A nanobody against Gypsy retrotransposon integrase-like protein 1

Picture a tryptophan on a loop, its broad ring offering a surface for a binder to lean against. It belongs to our target, Gypsy retrotransposon integrase-like protein 1 from Crotalus adamanteus, and our binder is a nanobody. All the structures and outcomes here come from computation, and none from experiment.

The target sequence: MPPYGQNEAKAVSRSVATNLENELKTALLDDPWLQDNPGLLTKQDGLAWHGSKLYVPQTLRSQIFHRCHDAKQAGHFGFLKTLHLARRQSWWPRMRTDIEMYMK

The starting nanobody: EVQLVESGGGVVQPGGSLRLSCVASRIDISDELIAWYRQTPGNQRDWLATIDSDGGTNYADSVKGRFTVSRDNAKNTVYLQMNSLRPEDTALYYCRDYDYDYWGQGTLVTVSS

Computed backbone of the complex, before any changes:
């Protein structure tokens, strides 16, 4: 049974569906921040990771914004839970600030 | 309000060791991607090492095997252990937080006999 750590191998398939995974891999090829910072994150199978959190390229961040917005419409608890889950599963530089500014 | 303060720099002989500290305030460092950089006069800041929220690390080839980054969440501090120091490691060393895009003020390391 192979050992693995969260920062060395991302075997958590529930955090990335196959269709989304292909979209992420494609977007990462042209992502300016990742091109400017090639050594900062752990790379695995064409994806980039901050620990167990998946780096989300700029072009796909709007999906997170829309999820947070929809949760805010549903109430304060829904919003806080959705924001917490998004930040646990995904990451990009200034993510907290970006979400807070979008949700103003 | 976010503040990163580096310390632990000093003068050391070639082959020596130093441990740098980066103490954070107004953020919980356990959730942050933190990096160490260094800068010599007239040059851009060079990335050295990164520690992520799960404790995973990445290193530049120039320091891999000699430097170790670590984090103590209870002290809200990231460390850079520098071993087998060389004259070319002489630089101003900075820590950086990527979520707030904030830099510390730097701590000077001089490797000289």

We number each chain sequentially, without an antibody numbering scheme. That tryptophan is target W91. Binder L33, in CDR1, packs against it and against target L41 and H50. Binder Y98, in CDR3, meets it too, along with target W33 and L40, while the rest of that loop follows the target from R94 to R96. CDR2 hydrogen-bonds around target H50 to S52, and framework W47 covers target G39 and L40. Each step edits the binder, starting from the best design so far.

1. We begin with T50→R in CDR2 and D99→P in CDR3, a pair predicted to impair binding severely. No reliable pose emerges. Binder T50 only grazes target L40, and D99 hydrogen-bonds to the target's M95 backbone. Arginine may be too large beside that leucine, and proline restricts the loop, so either could be responsible.

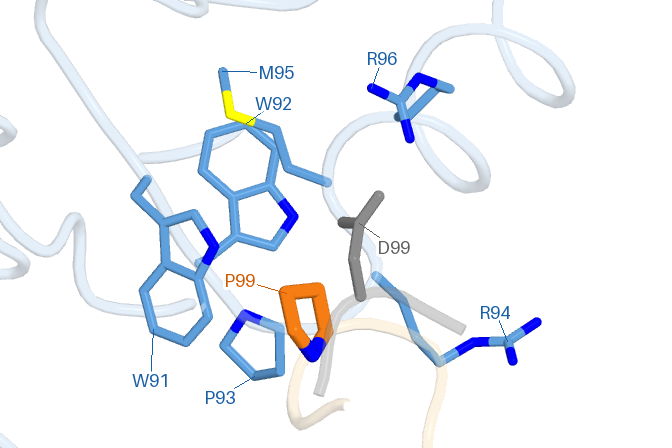
D99→P, overlaid on the earlier pose near target W91 and R94 to R96, with the old side chain gray, the new one orange and target residues blue. These views use one predicted model apiece and draw its polar contacts as dashes; the text counts only contacts that most of the models share.

2. Next come L33→N, N58→H and D99→E, which the calculation strongly disfavors. The binder cannot be placed with confidence. A polar amide replaces the leucine facing target L41, H50 and W91, plausibly a poor match for those surfaces. The edits also put at risk binder N58's hydrogen bonds to target L40 and T42, and D99's to target M95.

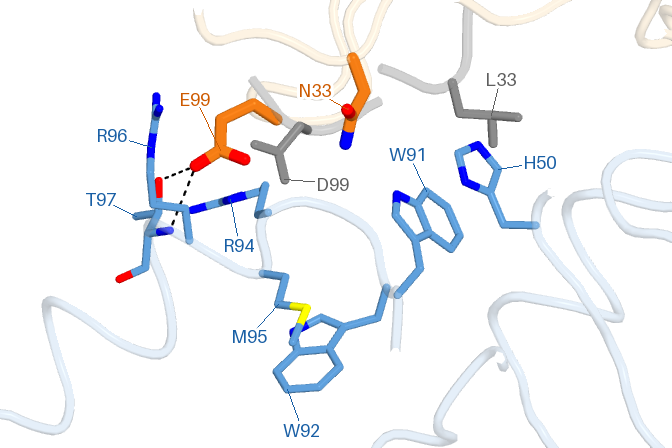
D99→E and L33→N near target H50, W91 and R94 to T97.

3. With D31→G in CDR1 and D54→L in CDR2, predicted binding is essentially unchanged. Binder position 31 makes only glancing contact either way. L54 gives up the aspartate's hydrogen bond to the target's S52 backbone and packs on target G51 and S52, while binder S53 loses its bond to target H50. The added packing may offset the lost bonds.

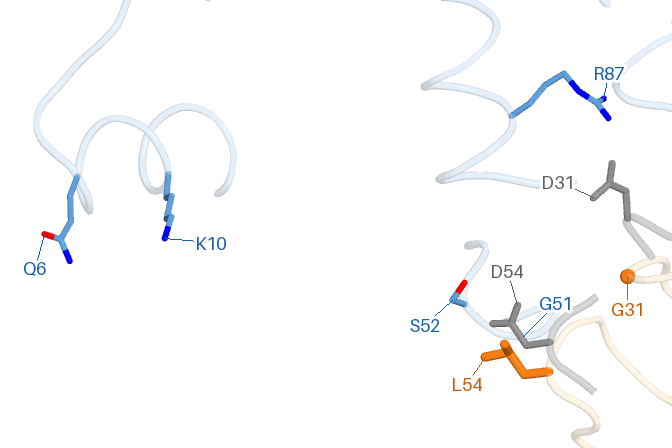
D54→L and D31→G with target G51, S52 and R87.

4. Combining D31→G with T50→V is expected to enhance affinity, and both edits carry forward. Binder G31 now hydrogen-bonds through its backbone to target H50, and V50 packs on target L40. Binder S53 and N58 shift their hydrogen bonds, and Y100 loses its bond to target R96. Valine swaps threonine's hydroxyl for a methyl, a sensible match for leucine, though the glycine may share the credit.

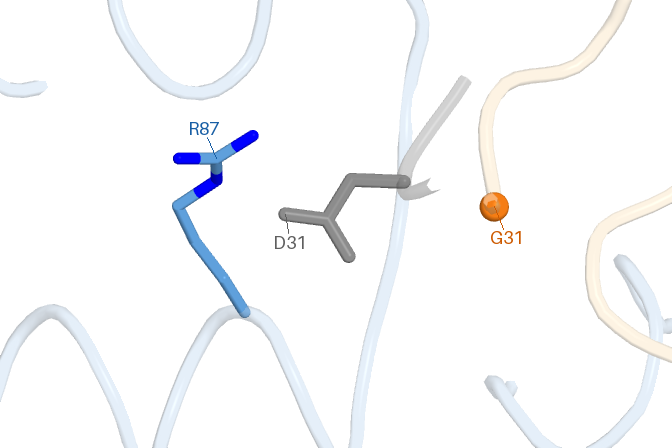
D31→G shown with target R87.

5. Now take D54→L with Y98→W: the calculation shows no clear preference, so we keep the best design so far. Binder W98 retains the tyrosine's contacts and reaches target N37 and P93 as well. Meanwhile L54 forfeits hydrogen bonds to target S52, and binder S53 loses one to the target's H50 backbone. A gain in one loop may be cancelling a loss in the other.

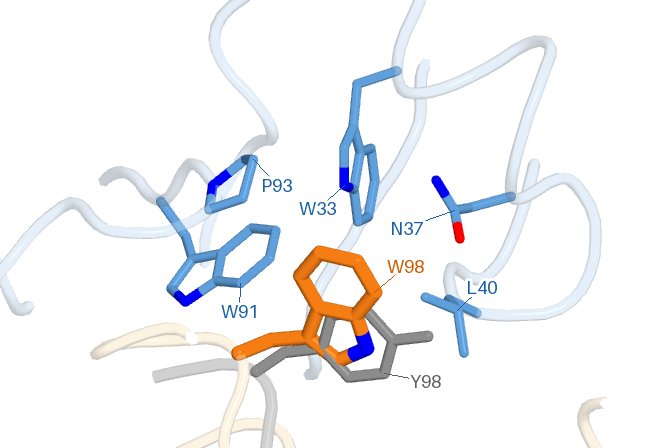
Y98→W among target W33, N37, L40, W91 and P93.

6. The edits L33→I, A35→V and D99→E underperform badly in silico, leaving no trustworthy pose. They look conservative, yet isoleucine branches closer to the backbone than the leucine lying against target H50 and W91. Valine adds bulk near target L40, and glutamate lengthens a side chain that only brushes target W91 and R94. Shape may matter here as much as chemical class.

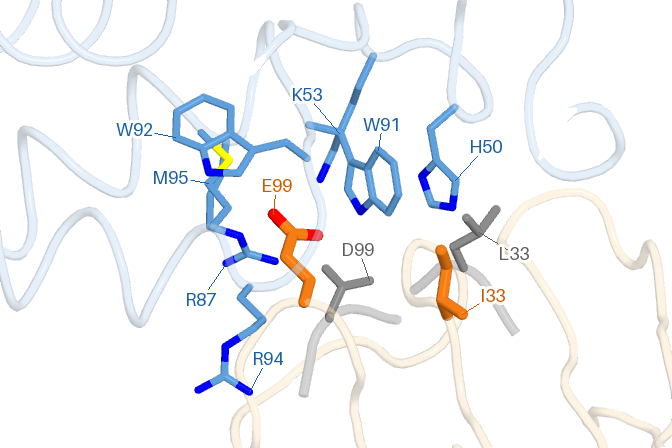
D99→E and L33→I near target H50, R87, W91 and R94.

7. Together, E32→D, V50→T and Y98→H are predicted to impair binding. Binder D32 stays at the margin, T50 still meets target L40, and H98 keeps the tyrosine's partners. Binder N58 loses its bond to target G39, while S53 gains one to target H50. These contacts explain little, although two more polar side chains now face target L40, which may weaken the hydrophobic packing.

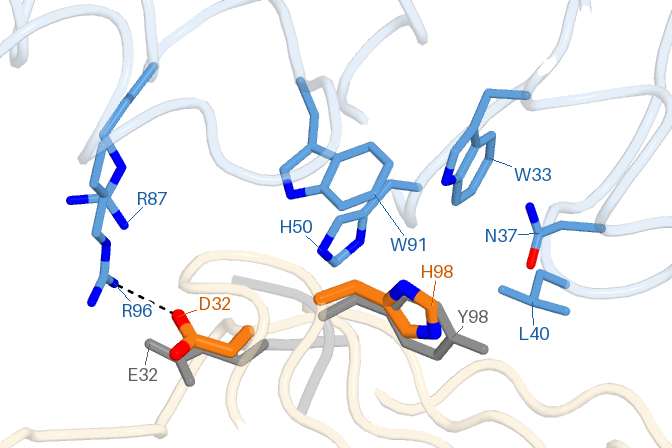
Y98→H and E32→D with target W33, L40, H50, R87 and W91.

8. The calculation disfavors V50→M, D52→N and Y98→L. Binder M50 still packs on target L40, but N52 loses the aspartate's hydrogen bond to the target's G51 backbone, and L98 no longer reaches target W33. Binder G31 and S53 also lose bonds to target H50. Leucine is hydrophobic, but may be too small to span the surface an aromatic ring covers.

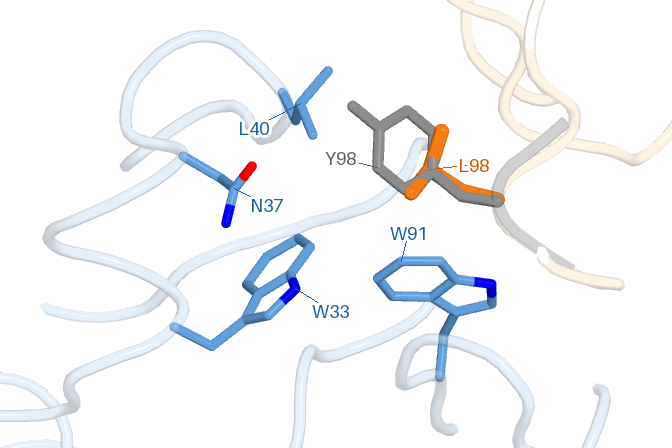
Y98→L beside target W33, N37, L40 and W91.

9. Here the edits are G31→L, D52→E and D99→G, and they are expected to reduce affinity sharply. Without a dependable pose, we reason from the old contacts. Binder G31 and D52 sit against target H50 and G51, where larger side chains could crowd the interface, and glycine at 99 could loosen CDR3.

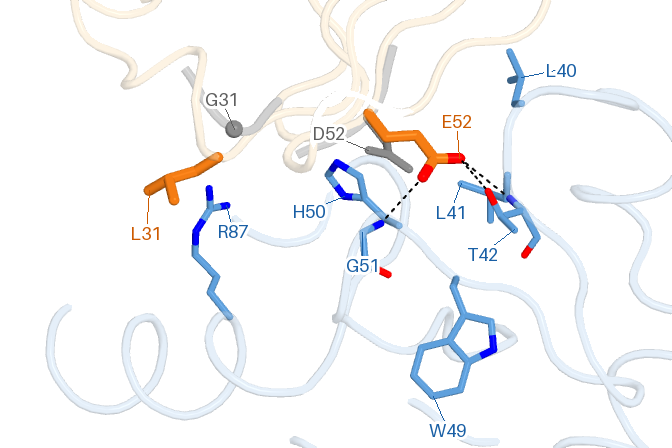
D52→E and G31→L near target L40, H50, G51 and R87.

10. Pairing L33→I with Y98→L is strongly disfavored by the calculation, which settles on no convincing complex. Both original side chains pack on target W91, so this disturbs that contact from two sides. Binder L98 still allowed a pose in step 8, which casts suspicion on the isoleucine or on the combination.

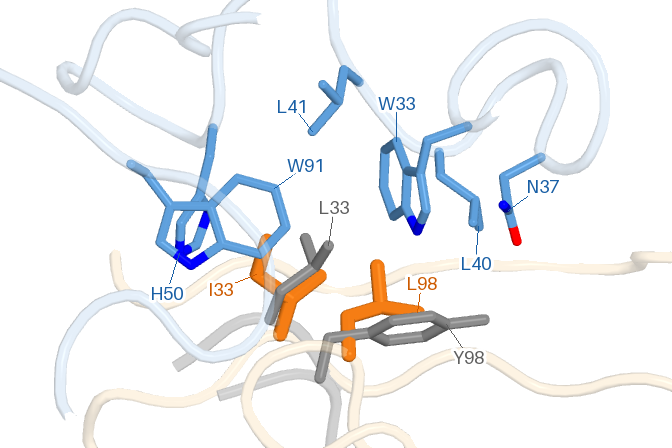
Y98→L and L33→I around target W33, L40, H50 and W91.

11. The pair D54→T and D101→G underperforms in silico. Binder T54 keeps contact with target G51 but drops the hydrogen bonds to target S52, and G101 largely lets go of target R94. Binder G31, L33 and S53 all lose hydrogen bonds to target H50. New contacts, including one from binder Y98 to target N37, apparently do not compensate.

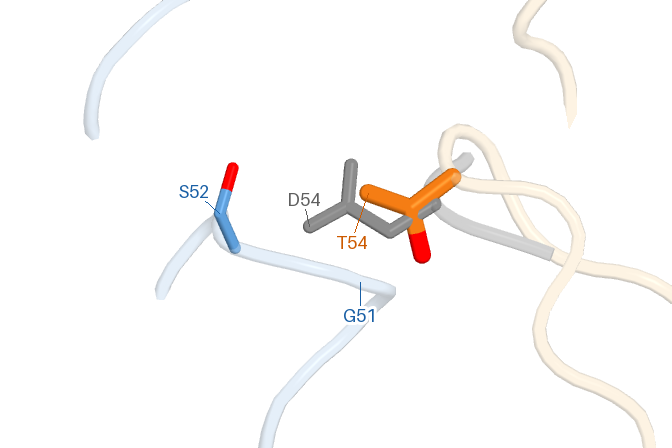
D54→T next to target G51 and S52.

12. For L33→Y, D52→E and Y98→F, the prediction is greatly impaired binding. The pose is too uncertain to read. Phenylalanine preserves the ring at binder position 98, so the likelier troubles are a bulky tyrosine between target H50 and W91, or a longer acid against target G51. We cannot separate them.

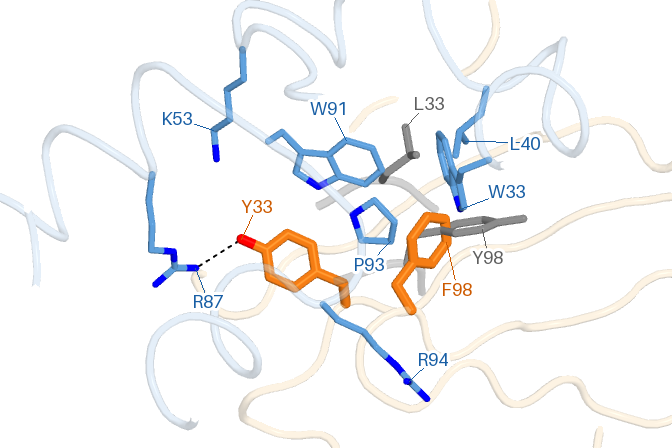
Y98→F and L33→Y with target W33, L40, W91 and P93.

13. The combination of E32→N, Y98→W and D101→G is predicted to improve binding, and becomes the best design so far. Binder W98 spreads over target W33, N37, L40, W91 and P93, and binder D99 gains backbone hydrogen bonds to target M95 and R96. Binder N32 and G101 make little contact, and the binder's own R96 comes close to the like-charged target R94. The larger ring is an appealing explanation, but step 5 brings no net gain with it, so context probably matters.

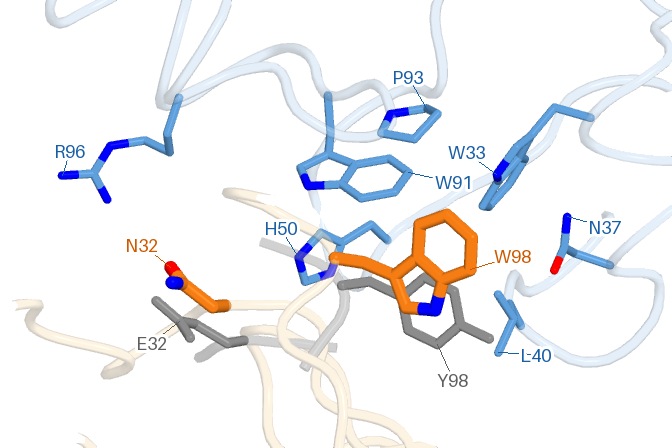
Y98→W and E32→N with target W33, N37, L40, H50, W91, P93 and R96.

14. From this design, L33→Q, D54→T and D99→Y are expected to reduce affinity drastically. No credible pose is found. Binder D99 now packs on and hydrogen-bonds to target W91, leaving perhaps little room for tyrosine. Glutamine makes the hydrophobic position 33 polar, and threonine at 54 may again sacrifice the bonds to target S52.

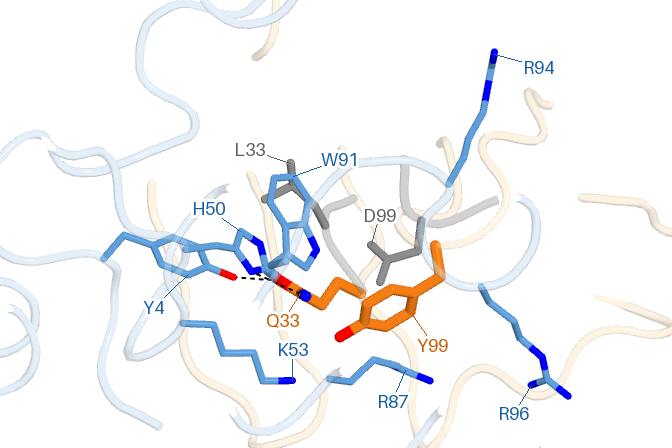
D99→Y and L33→Q near target H50, W91, R94 and R96.

15. We turn to D28→Q, L33→R and Y100→S, which underperform by a wide margin in silico. The placement is unreliable. Binder D28 only skims target R96, but arginine at 33 would put a charge against target L41 and W91. Serine also removes the ring with which binder Y100 packs on target R96 and E100.

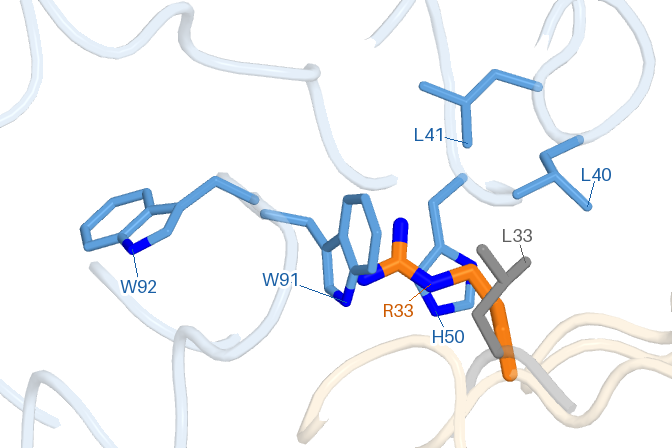
L33→R, overlaid on the earlier pose, with target L40, L41, H50 and W91.

16. The edits D52→T, S53→L and Y100→E are favored by the calculation, and all are kept. Binder E100 trades the tyrosine's packing and hydrogen bonds for a salt bridge with target R96. Binder L53 adds packing on target H50 and K53, while T52 loses the bond to target G51. Binder L33 shifts from target L41 to L40 and drops its bond to target H50, and D54 loses one to target S52. Charge pairing and new hydrophobic contact plausibly outweigh the losses.

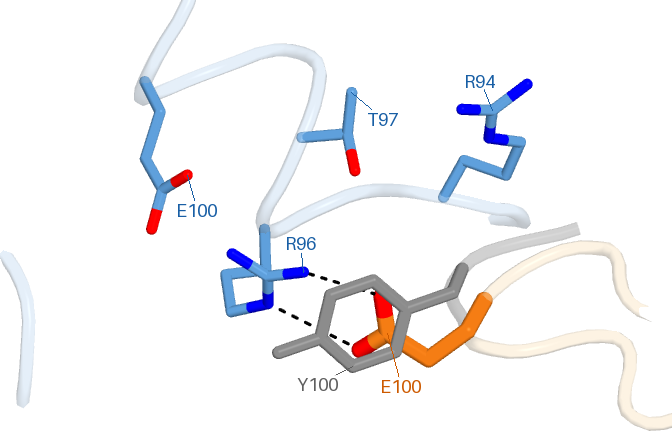
Y100→E with target R94, R96, T97 and E100.

That gives us the best design overall, with a confidently modelled interface and predicted binding far better than at the start. It carries D31→G, E32→N, T50→V, D52→T, S53→L, Y98→W, Y100→E and D101→G.

The final nanobody: EVQLVESGGGVVQPGGSLRLSCVASRIDISGNLIAWYRQTPGNQRDWLAVITLDGGTNYADSVKGRFTVSRDNAKNTVYLQMNSLRPEDTALYYCRDWDEGYWGQGTLVTVSS

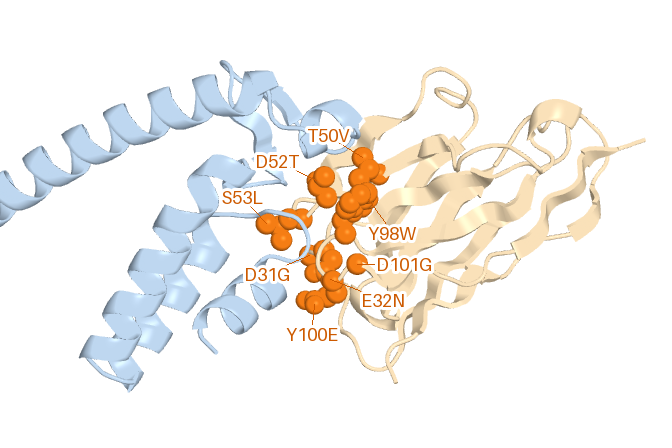
The final complex, with the target pale blue, the binder pale orange and side chains that differ from the start as orange spheres.

So what does this target want? Since edits always come in groups, these preferences are inferences. The predictions favor hydrophobic cover for target L40 and W91: leucine at binder position 33, W47 in the framework, valine at 50 and a large aromatic ring, best tryptophan, at 98. Around target H50, they favor glycine at binder position 31 and leucine at 53, with D54 beside target G51 and N58 bonding to target G39. Along CDR3, they favor backbone pairing with target R94, aspartate at binder position 99 against target W91, and glutamate at 100 to meet target R96.

Above all, the predictions argue against replacing binder L33 or D99: every variant that changes either loses its pose, even with isoleucine or glutamate, and every lost pose involves one of them. They also discourage smaller side chains at binder position 98, glutamate at 52 and threonine at 54.